# Fitting a nanobody to Replication factor A protein 3

This site on Replication factor A protein 3 from Zoopagomycota mixes exposed strand backbone, polar and charged side chains, and hydrophobic patches. Water already satisfies the polar groups, so a binder must replace the hydrogen bonds it displaces while fitting the surface between them. Nothing here is measured: every structure and every effect on binding is a prediction.

Target sequence: MEKPTPRVNSGMLPQYTNTSVRLVGKVLQVQGTKAILEASDHGKVNIDLMPENNFGTQYVEVIGLVQDGRSIQEYSSCNLGDNFDLGNYNKLVELSQKYQGLFQ

Starting nanobody: EVQLVESGGGLVQPGGSLRLSCTTSTSIVSKVAMGWYRQAPGKQRELVASINILGKTYYADSMKGRFTISRDNARNTVFLEMNNLTTEDTAVYYCNANEPINPDYYYLYWGQGTQVTVSS

Numbering runs sequentially along each chain, without an antibody scheme, and residues belong to the binder unless marked as the target's. At the start, the CDR3 loop runs along the target's N-terminus, CDR2 lies by target Gln67 and Gln73, and the framework meets target Asn18. Each mutant is made from, and compared with, the parent sequence, meaning the best design so far.

## Asn52→Phe, Ile53→Val, Tyr106→Phe

Q: Is this mutant worth pursuing for binding?

A: Yes, it is predicted to bind far better and becomes the parent sequence. Asn52 hydrogen-bonds to target Gln67 and Gln73, whereas Phe52 lies against target Asn18, Leu65, Val66 and Gln67. Val53 loses isoleucine's contacts with target Met50 and Tyr75, Phe106 keeps tyrosine's contacts, and Ser50 gains a hydrogen bond to target Asn18. Burying the Phe52 ring plausibly helps, although its effect is not isolated.

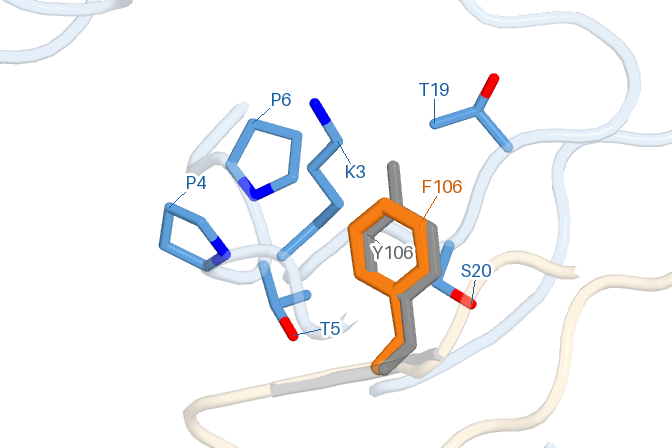
Tyr106→Phe, with the old side chain gray, the new one orange, and target residues including Lys3, Pro4 and Ser20 blue. Throughout, dashed lines are the polar contacts of just the one model drawn; a bond that most other predictions lack is treated as absent in the text.

## Val53→Thr, Phe106→Tyr

Q: True or false: these mutations make the nanobody a weaker binder.

A: True, predicted binding weakens, and the parent sequence stays. Val53 has no steady partner, while Thr53 hydrogen-bonds to target Gln73. Tyr106 adds a hydroxyl but no contact. The new polar groups may not repay the cost of shedding water.

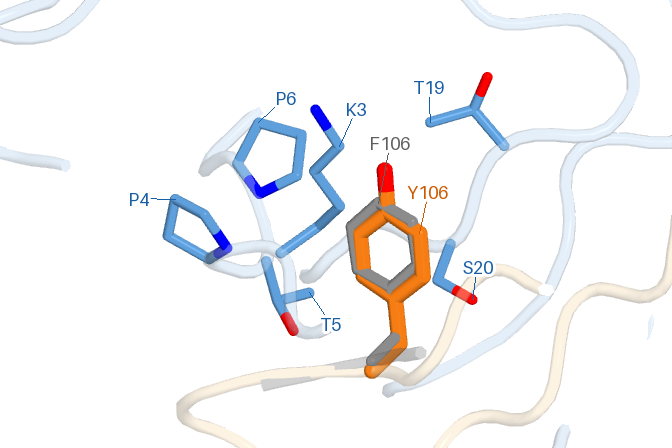
Phe106→Tyr beside target Lys3, Pro4, Thr5 and Ser20.

## Asn98→Ile, Asp104→Tyr

Q: Should I expect this pair to boost binding?

A: No, expect a steep decline, with no reliable binding position. In the parent sequence, Asn98 hydrogen-bonds to target Ser20 and the backbone of target Asn18, and Asp104 forms a salt bridge with target Arg22. Neither new CDR3 side chain can do the same job, so either could be responsible.

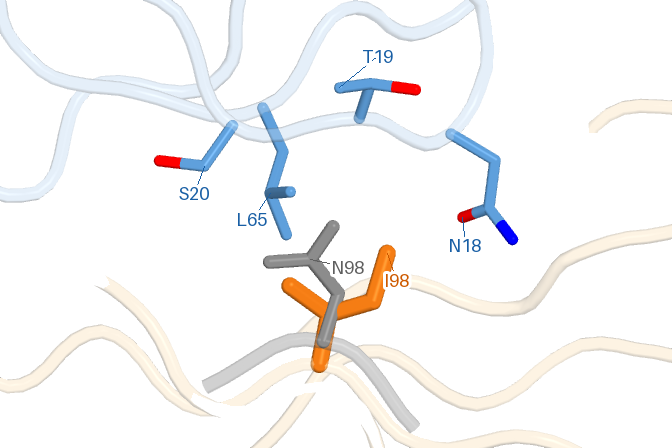
Asn98→Ile near target Asn18, Thr19, Ser20 and Leu65.

## Phe52→Thr, Leu108→Asp

Q: Will these mutations let the binder engage the target more strongly?

A: No, much less strongly in the prediction, which leaves its placement uncertain. Threonine is probably too small to cover target Leu65 and Val66 as Phe52 does. Aspartate also replaces the nonpolar Leu108 surface that rests against target Lys3.

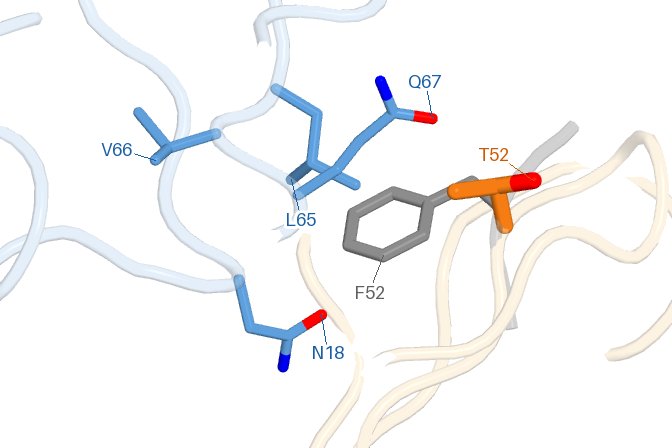
Phe52→Thr facing target Asn18, Leu65, Val66 and Gln67.

## Lys31→Arg, Tyr58→Thr, Phe106→Leu

Q: Does this trio make a better binder?

A: No, a far worse one is predicted, without a dependable model of the complex. Lys31 in CDR1 has no steady contact to lose. Suspicion therefore falls on removing the rings of Tyr58, by target Thr17 and Asp68, and Phe106, along target Lys3 to Thr5.

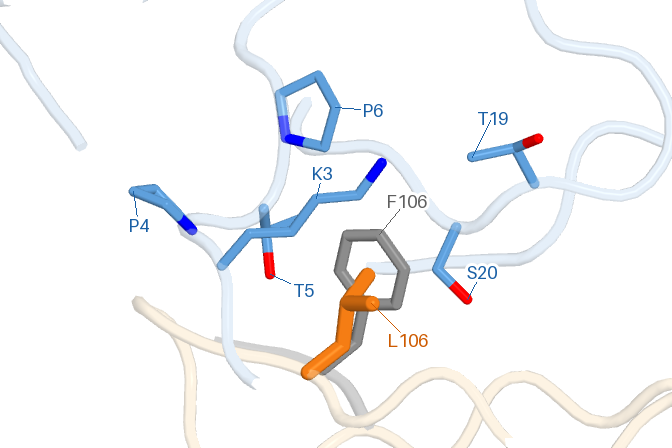
Phe106→Leu beside target Lys3, Pro4, Thr5 and Ser20.

## Phe52→Glu, Asn98→Phe

Q: Is this double mutant worth pursuing?

A: No, computed binding is far worse, and no clear arrangement emerges. Glu52 would bring a charge beside hydrophobic target Leu65. Phe98 would put a bulky ring where asparagine hydrogen-bonds to target Asn18 and Ser20.

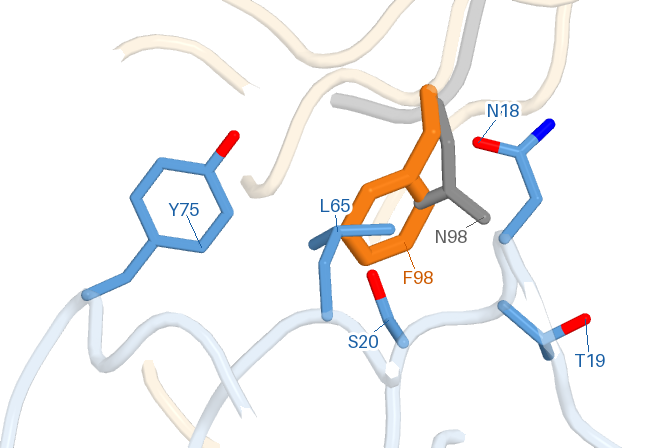
Asn98→Phe, overlaid on the earlier design's pose, near target Asn18, Ser20, Leu65 and Tyr75.

## Asn98→Thr, Pro103→Trp

Q: True or false: this pair weakens binding.

A: False, predicted binding strengthens, and both mutations enter the parent sequence. Thr98 gives up the hydrogen bond to target Ser20, keeps the one to the target Asn18 backbone, and adds contact with target Thr19. Trp103 still meets target Ile63 and now leans on target Arg22, while its backbone bond to target Thr5 passes to Asn102. Closer packing at either position may outweigh the contacts lost nearby in CDR3.

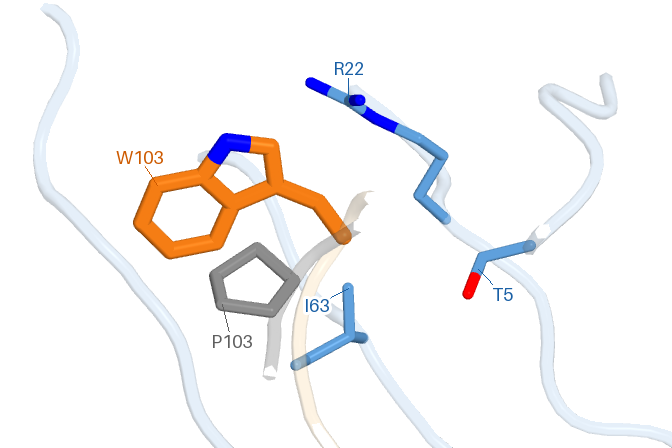
Pro103→Trp with target Thr5, Arg22 and Ile63.

## Thr98→Ile, Asp104→Tyr

Q: Should I expect a boost from these mutations?

A: No, expect a large drop in binding and an unreliable placement. Isoleucine is branched like threonine but has no hydroxyl to offer the target Asn18 backbone. Asp104 now holds target Thr5 only through its backbone, which tyrosine could also do, so position 98 is the likelier cause.

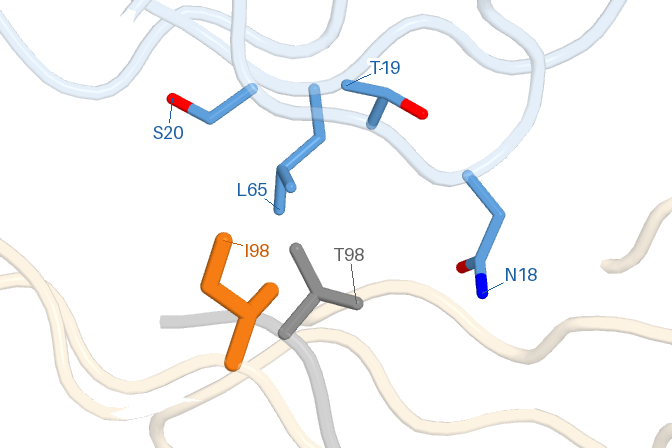
Thr98→Ile, overlaid on the earlier design's pose, near target Asn18, Thr19 and Leu65.

## Tyr58→His, Tyr105→Lys, Leu108→Trp

Q: Will this mutant engage the target more strongly?

A: No, it is modelled to engage far less strongly. His58 keeps contact with target Thr17, Lys105 adds a salt bridge to target Glu2, and Trp108 reaches target Thr19. However, Ala33 leaves target Leu65, and Ser50 and Trp103 lose hydrogen bonds to target Asn18 and Arg22, respectively. The local gains may disturb the wider fit.

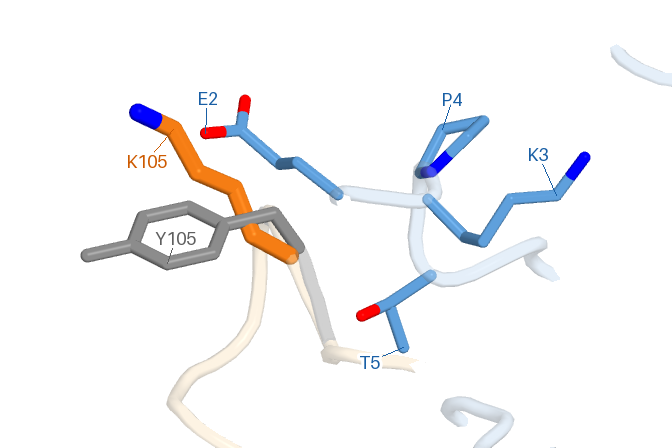
Tyr105→Lys along target Glu2, Lys3, Pro4 and Thr5.

## Trp103→Arg, Asp104→Tyr

Q: Do these mutations make a better binder?

A: Yes, they are predicted to, and this becomes the parent sequence. Like tryptophan, Arg103 lies against target Arg22 and Ile63. It loses the backbone bond to target Arg22 but adds a salt bridge to target Glu61, which may offset the neighboring positive charge. Tyr104 keeps the backbone bond to target Thr5. Its acceptance here suggests that Ile98 drives the earlier losses involving Asp104→Tyr.

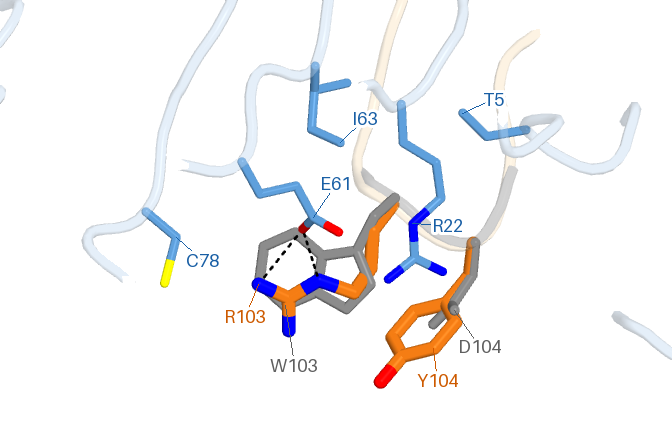
Trp103→Arg and Asp104→Tyr with target Thr5, Arg22, Glu61 and Ile63.

## Leu54→Asn, Tyr107→Trp

Q: Is this combination worth pursuing for binding?

A: No, its predicted binding is much worse. Leu54 rests on target Gln73, which Asn54 only grazes. Trp107 adds target Met1 to its contact with target Glu2, but framework Tyr37 and Leu47 both lose target Asn18, suggesting that the whole nanobody sits less well.

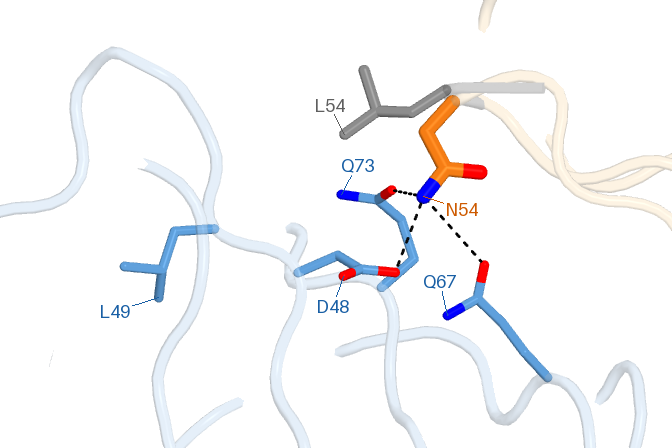
Leu54→Asn near target Asp48, Leu49, Gln67 and Gln73.

## Lys56→Arg, Pro100→Ser, Tyr105→Asn

Q: True or false: this trio makes a weaker binder.

A: True, a far weaker one by prediction. Arg56 gains salt bridges to target Asp48 and Asp68, though near target Lys34. Ser100 hydrogen-bonds to target Ser20, and Asn105 to target Glu2. Yet position 100 and Ala33 both lose target Leu65. The added polar bonds may not make up for hydrophobic cover and proline's rigidity.

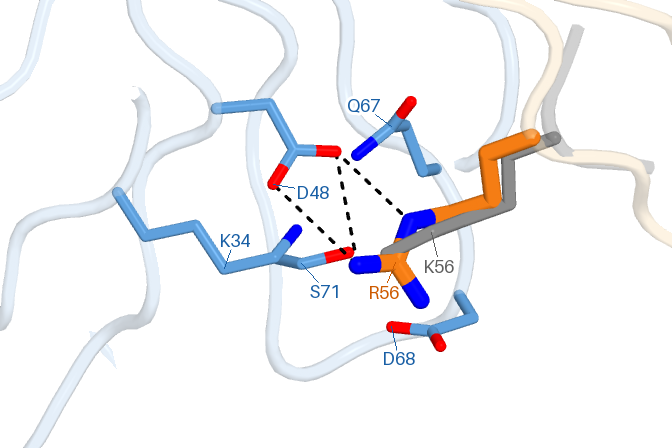
Lys56→Arg among target Lys34, Asp48, Gln67 and Asp68.

## Val32→Gly, Arg103→Thr, Phe106→Met

Q: Should I expect these mutations to boost binding?

A: No, expect a sharp decline. Thr103 hydrogen-bonds to target Arg22 but forfeits the salt bridge to target Glu61, and Met106 loses the ring's contacts with target Pro4 and Thr5. Position 32 only brushes target Leu65 either way, though glycine may loosen CDR1.

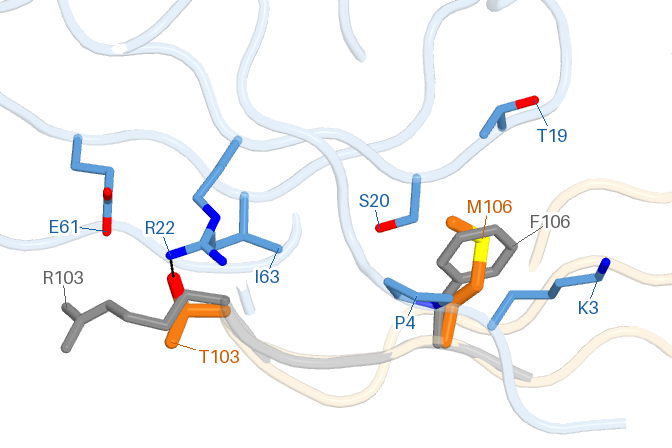
Phe106→Met and Arg103→Thr with target Lys3, Pro4, Arg22 and Glu61.

## Tyr58→Ser, Tyr107→Asn

Q: Will this pair let the nanobody hold the target more strongly?

A: No, less strongly, according to the prediction. Tyr58 lies against target Thr17 and Tyr107 against target Glu2, whereas their smaller replacements hardly reach the target. Phe52 and Asn96 also lose target Asn18, so the tyrosines may help steady the interface.

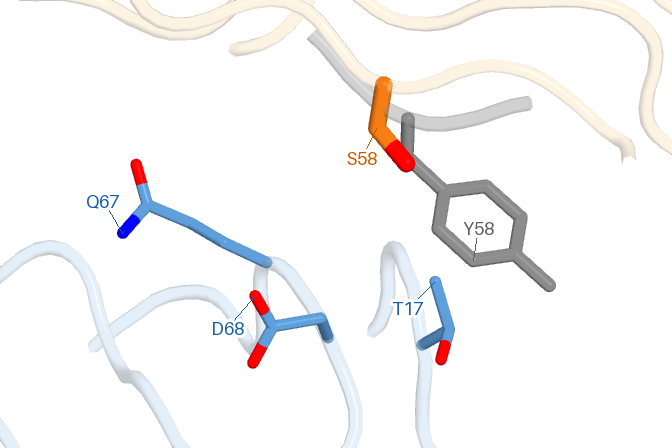
Tyr58→Ser near target Thr17, Gln67 and Asp68.

## Val32→Phe, Phe52→His, Val53→His

Q: Does this set make a better binder?

A: No, the computed binder is far worse and cannot be placed with confidence. Histidine is more polar than Phe52 and may suit target Leu65 and Val66 poorly. The larger rings at 32 and 53 could also crowd target Leu65 and Gln73.

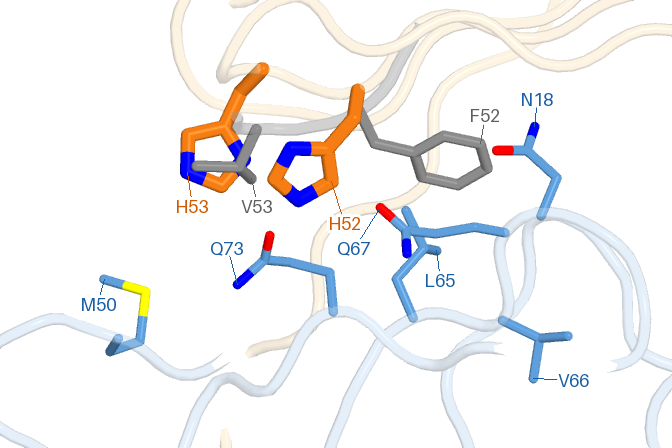
Phe52→His and Val53→His with target Asn18, Met50, Leu65 and Gln73.

## Tyr105→Leu, Phe106→Gln

Q: Is this mutant worth pursuing?

A: No, it is expected to bind far worse. Leu105 preserves tyrosine's contacts with target Glu2 and Thr5. Gln106 adds hydrogen bonds to the target backbone but loses packing against target Pro4, Thr5 and Thr19, which suggests that this surface prefers a nonpolar ring.

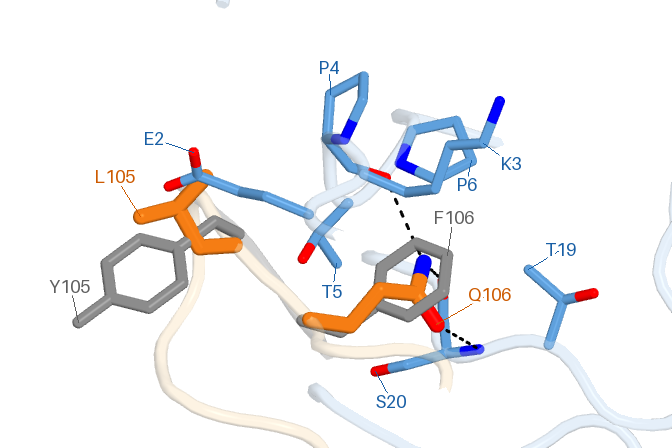
Phe106→Gln and Tyr105→Leu along target Glu2 to Pro6, Thr19 and Ser20.

## Ser50→His, Leu54→Ile, Tyr107→Lys

Q: True or false: these mutations weaken binding.

A: True, predicted binding falls greatly, leaving no trustworthy structure to inspect. Histidine may not fit where Ser50 hydrogen-bonds to target Asn18. Reshaping Leu54 by target Gln73, or removing the Tyr107 ring by target Glu2, could also contribute.

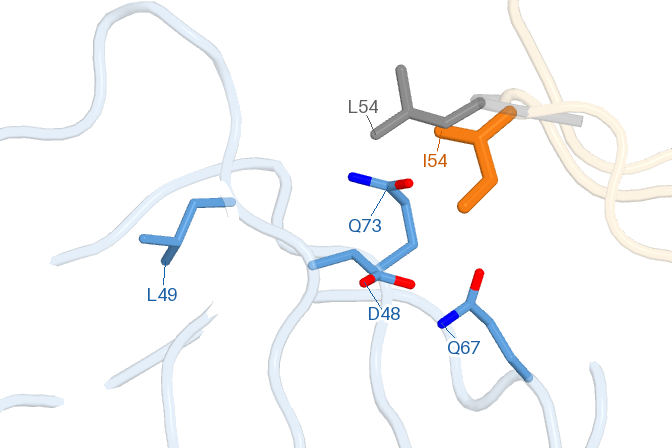
Leu54→Ile near target Asp48, Leu49, Gln67 and Gln73.

## Lys56→Gln, Leu108→Asn

Q: Should I expect this pair to improve binding?

A: No, expect a large decline. Gln56 touches target Gln67 as lysine does, but Asn108 loses the backbone bond to target Met1 and only skims target Lys3. Thr98 also loses its bond to target Asn18, so leucine may help hold CDR3 in place.

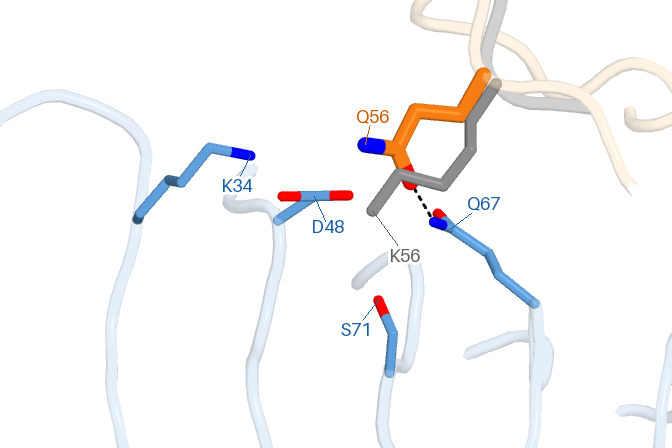
Lys56→Gln among target Lys34, Asp48, Gln67 and Ser71.

## Phe52→Gln, Asn102→Ser

Q: Will these mutations let the binder engage more strongly?

A: No, predicted engagement is far weaker. Ser102 retains the backbone bond to target Thr5, but of phenylalanine's partners Gln52 keeps only target Gln67. Ser50 and Asn96 lose their hydrogen bonds to target Asn18, suggesting that the ring also supports its polar neighbors.

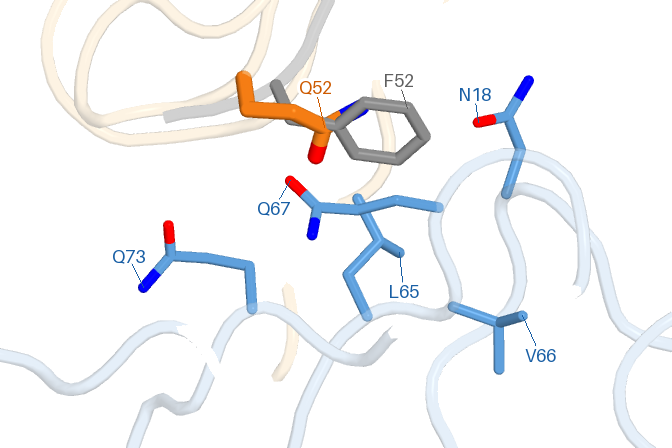
Phe52→Gln facing target Asn18, Leu65, Val66 and Gln67.

## What this target wants from a binder

The best design carries Asn52→Phe, Ile53→Val, Asn98→Thr, Pro103→Arg, Asp104→Tyr and Tyr106→Phe. It is predicted to bind far better than the starting nanobody, with a confidently modelled interface.

Final sequence: EVQLVESGGGLVQPGGSLRLSCTTSTSIVSKVAMGWYRQAPGKQRELVASIFVLGKTYYADSMKGRFTISRDNARNTVFLEMNNLTTEDTAVYYCNATEPINRYYFYLYWGQGTQVTVSS

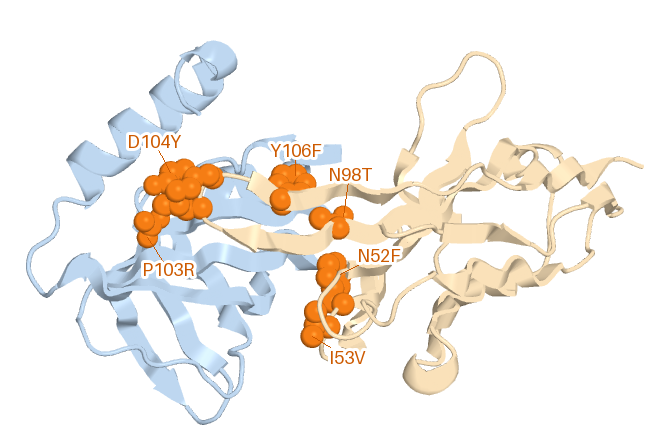
The final complex, with the target pale blue, the binder pale orange, and side chains that differ from the start as orange spheres.

The predictions favor phenylalanine at 52, over target Leu65 and Val66, and at 106, against target Lys3 to Thr5. They favor a CDR3 whose backbone pairs with the target's N-terminus through positions 104, 106 and 108. Around target Asn18, they favor hydrogen bonds from Tyr37, Ser50, Asn96 and a small polar residue at 98, such as threonine. At 103, arginine offers both packing and a charge that reaches target Glu61. Leu54, Tyr58, Pro100, Tyr105, Tyr107 and Leu108 appear worth keeping.

The predictions disfavor polar replacements at 52, loss of the ring at 106, and larger hydrophobic residues at 98. Because every mutant combines mutations, these preferences are inferences. Across the site, an extra hydrogen bond or salt bridge tends not to improve predicted binding when it costs existing packing or the bonds around target Asn18.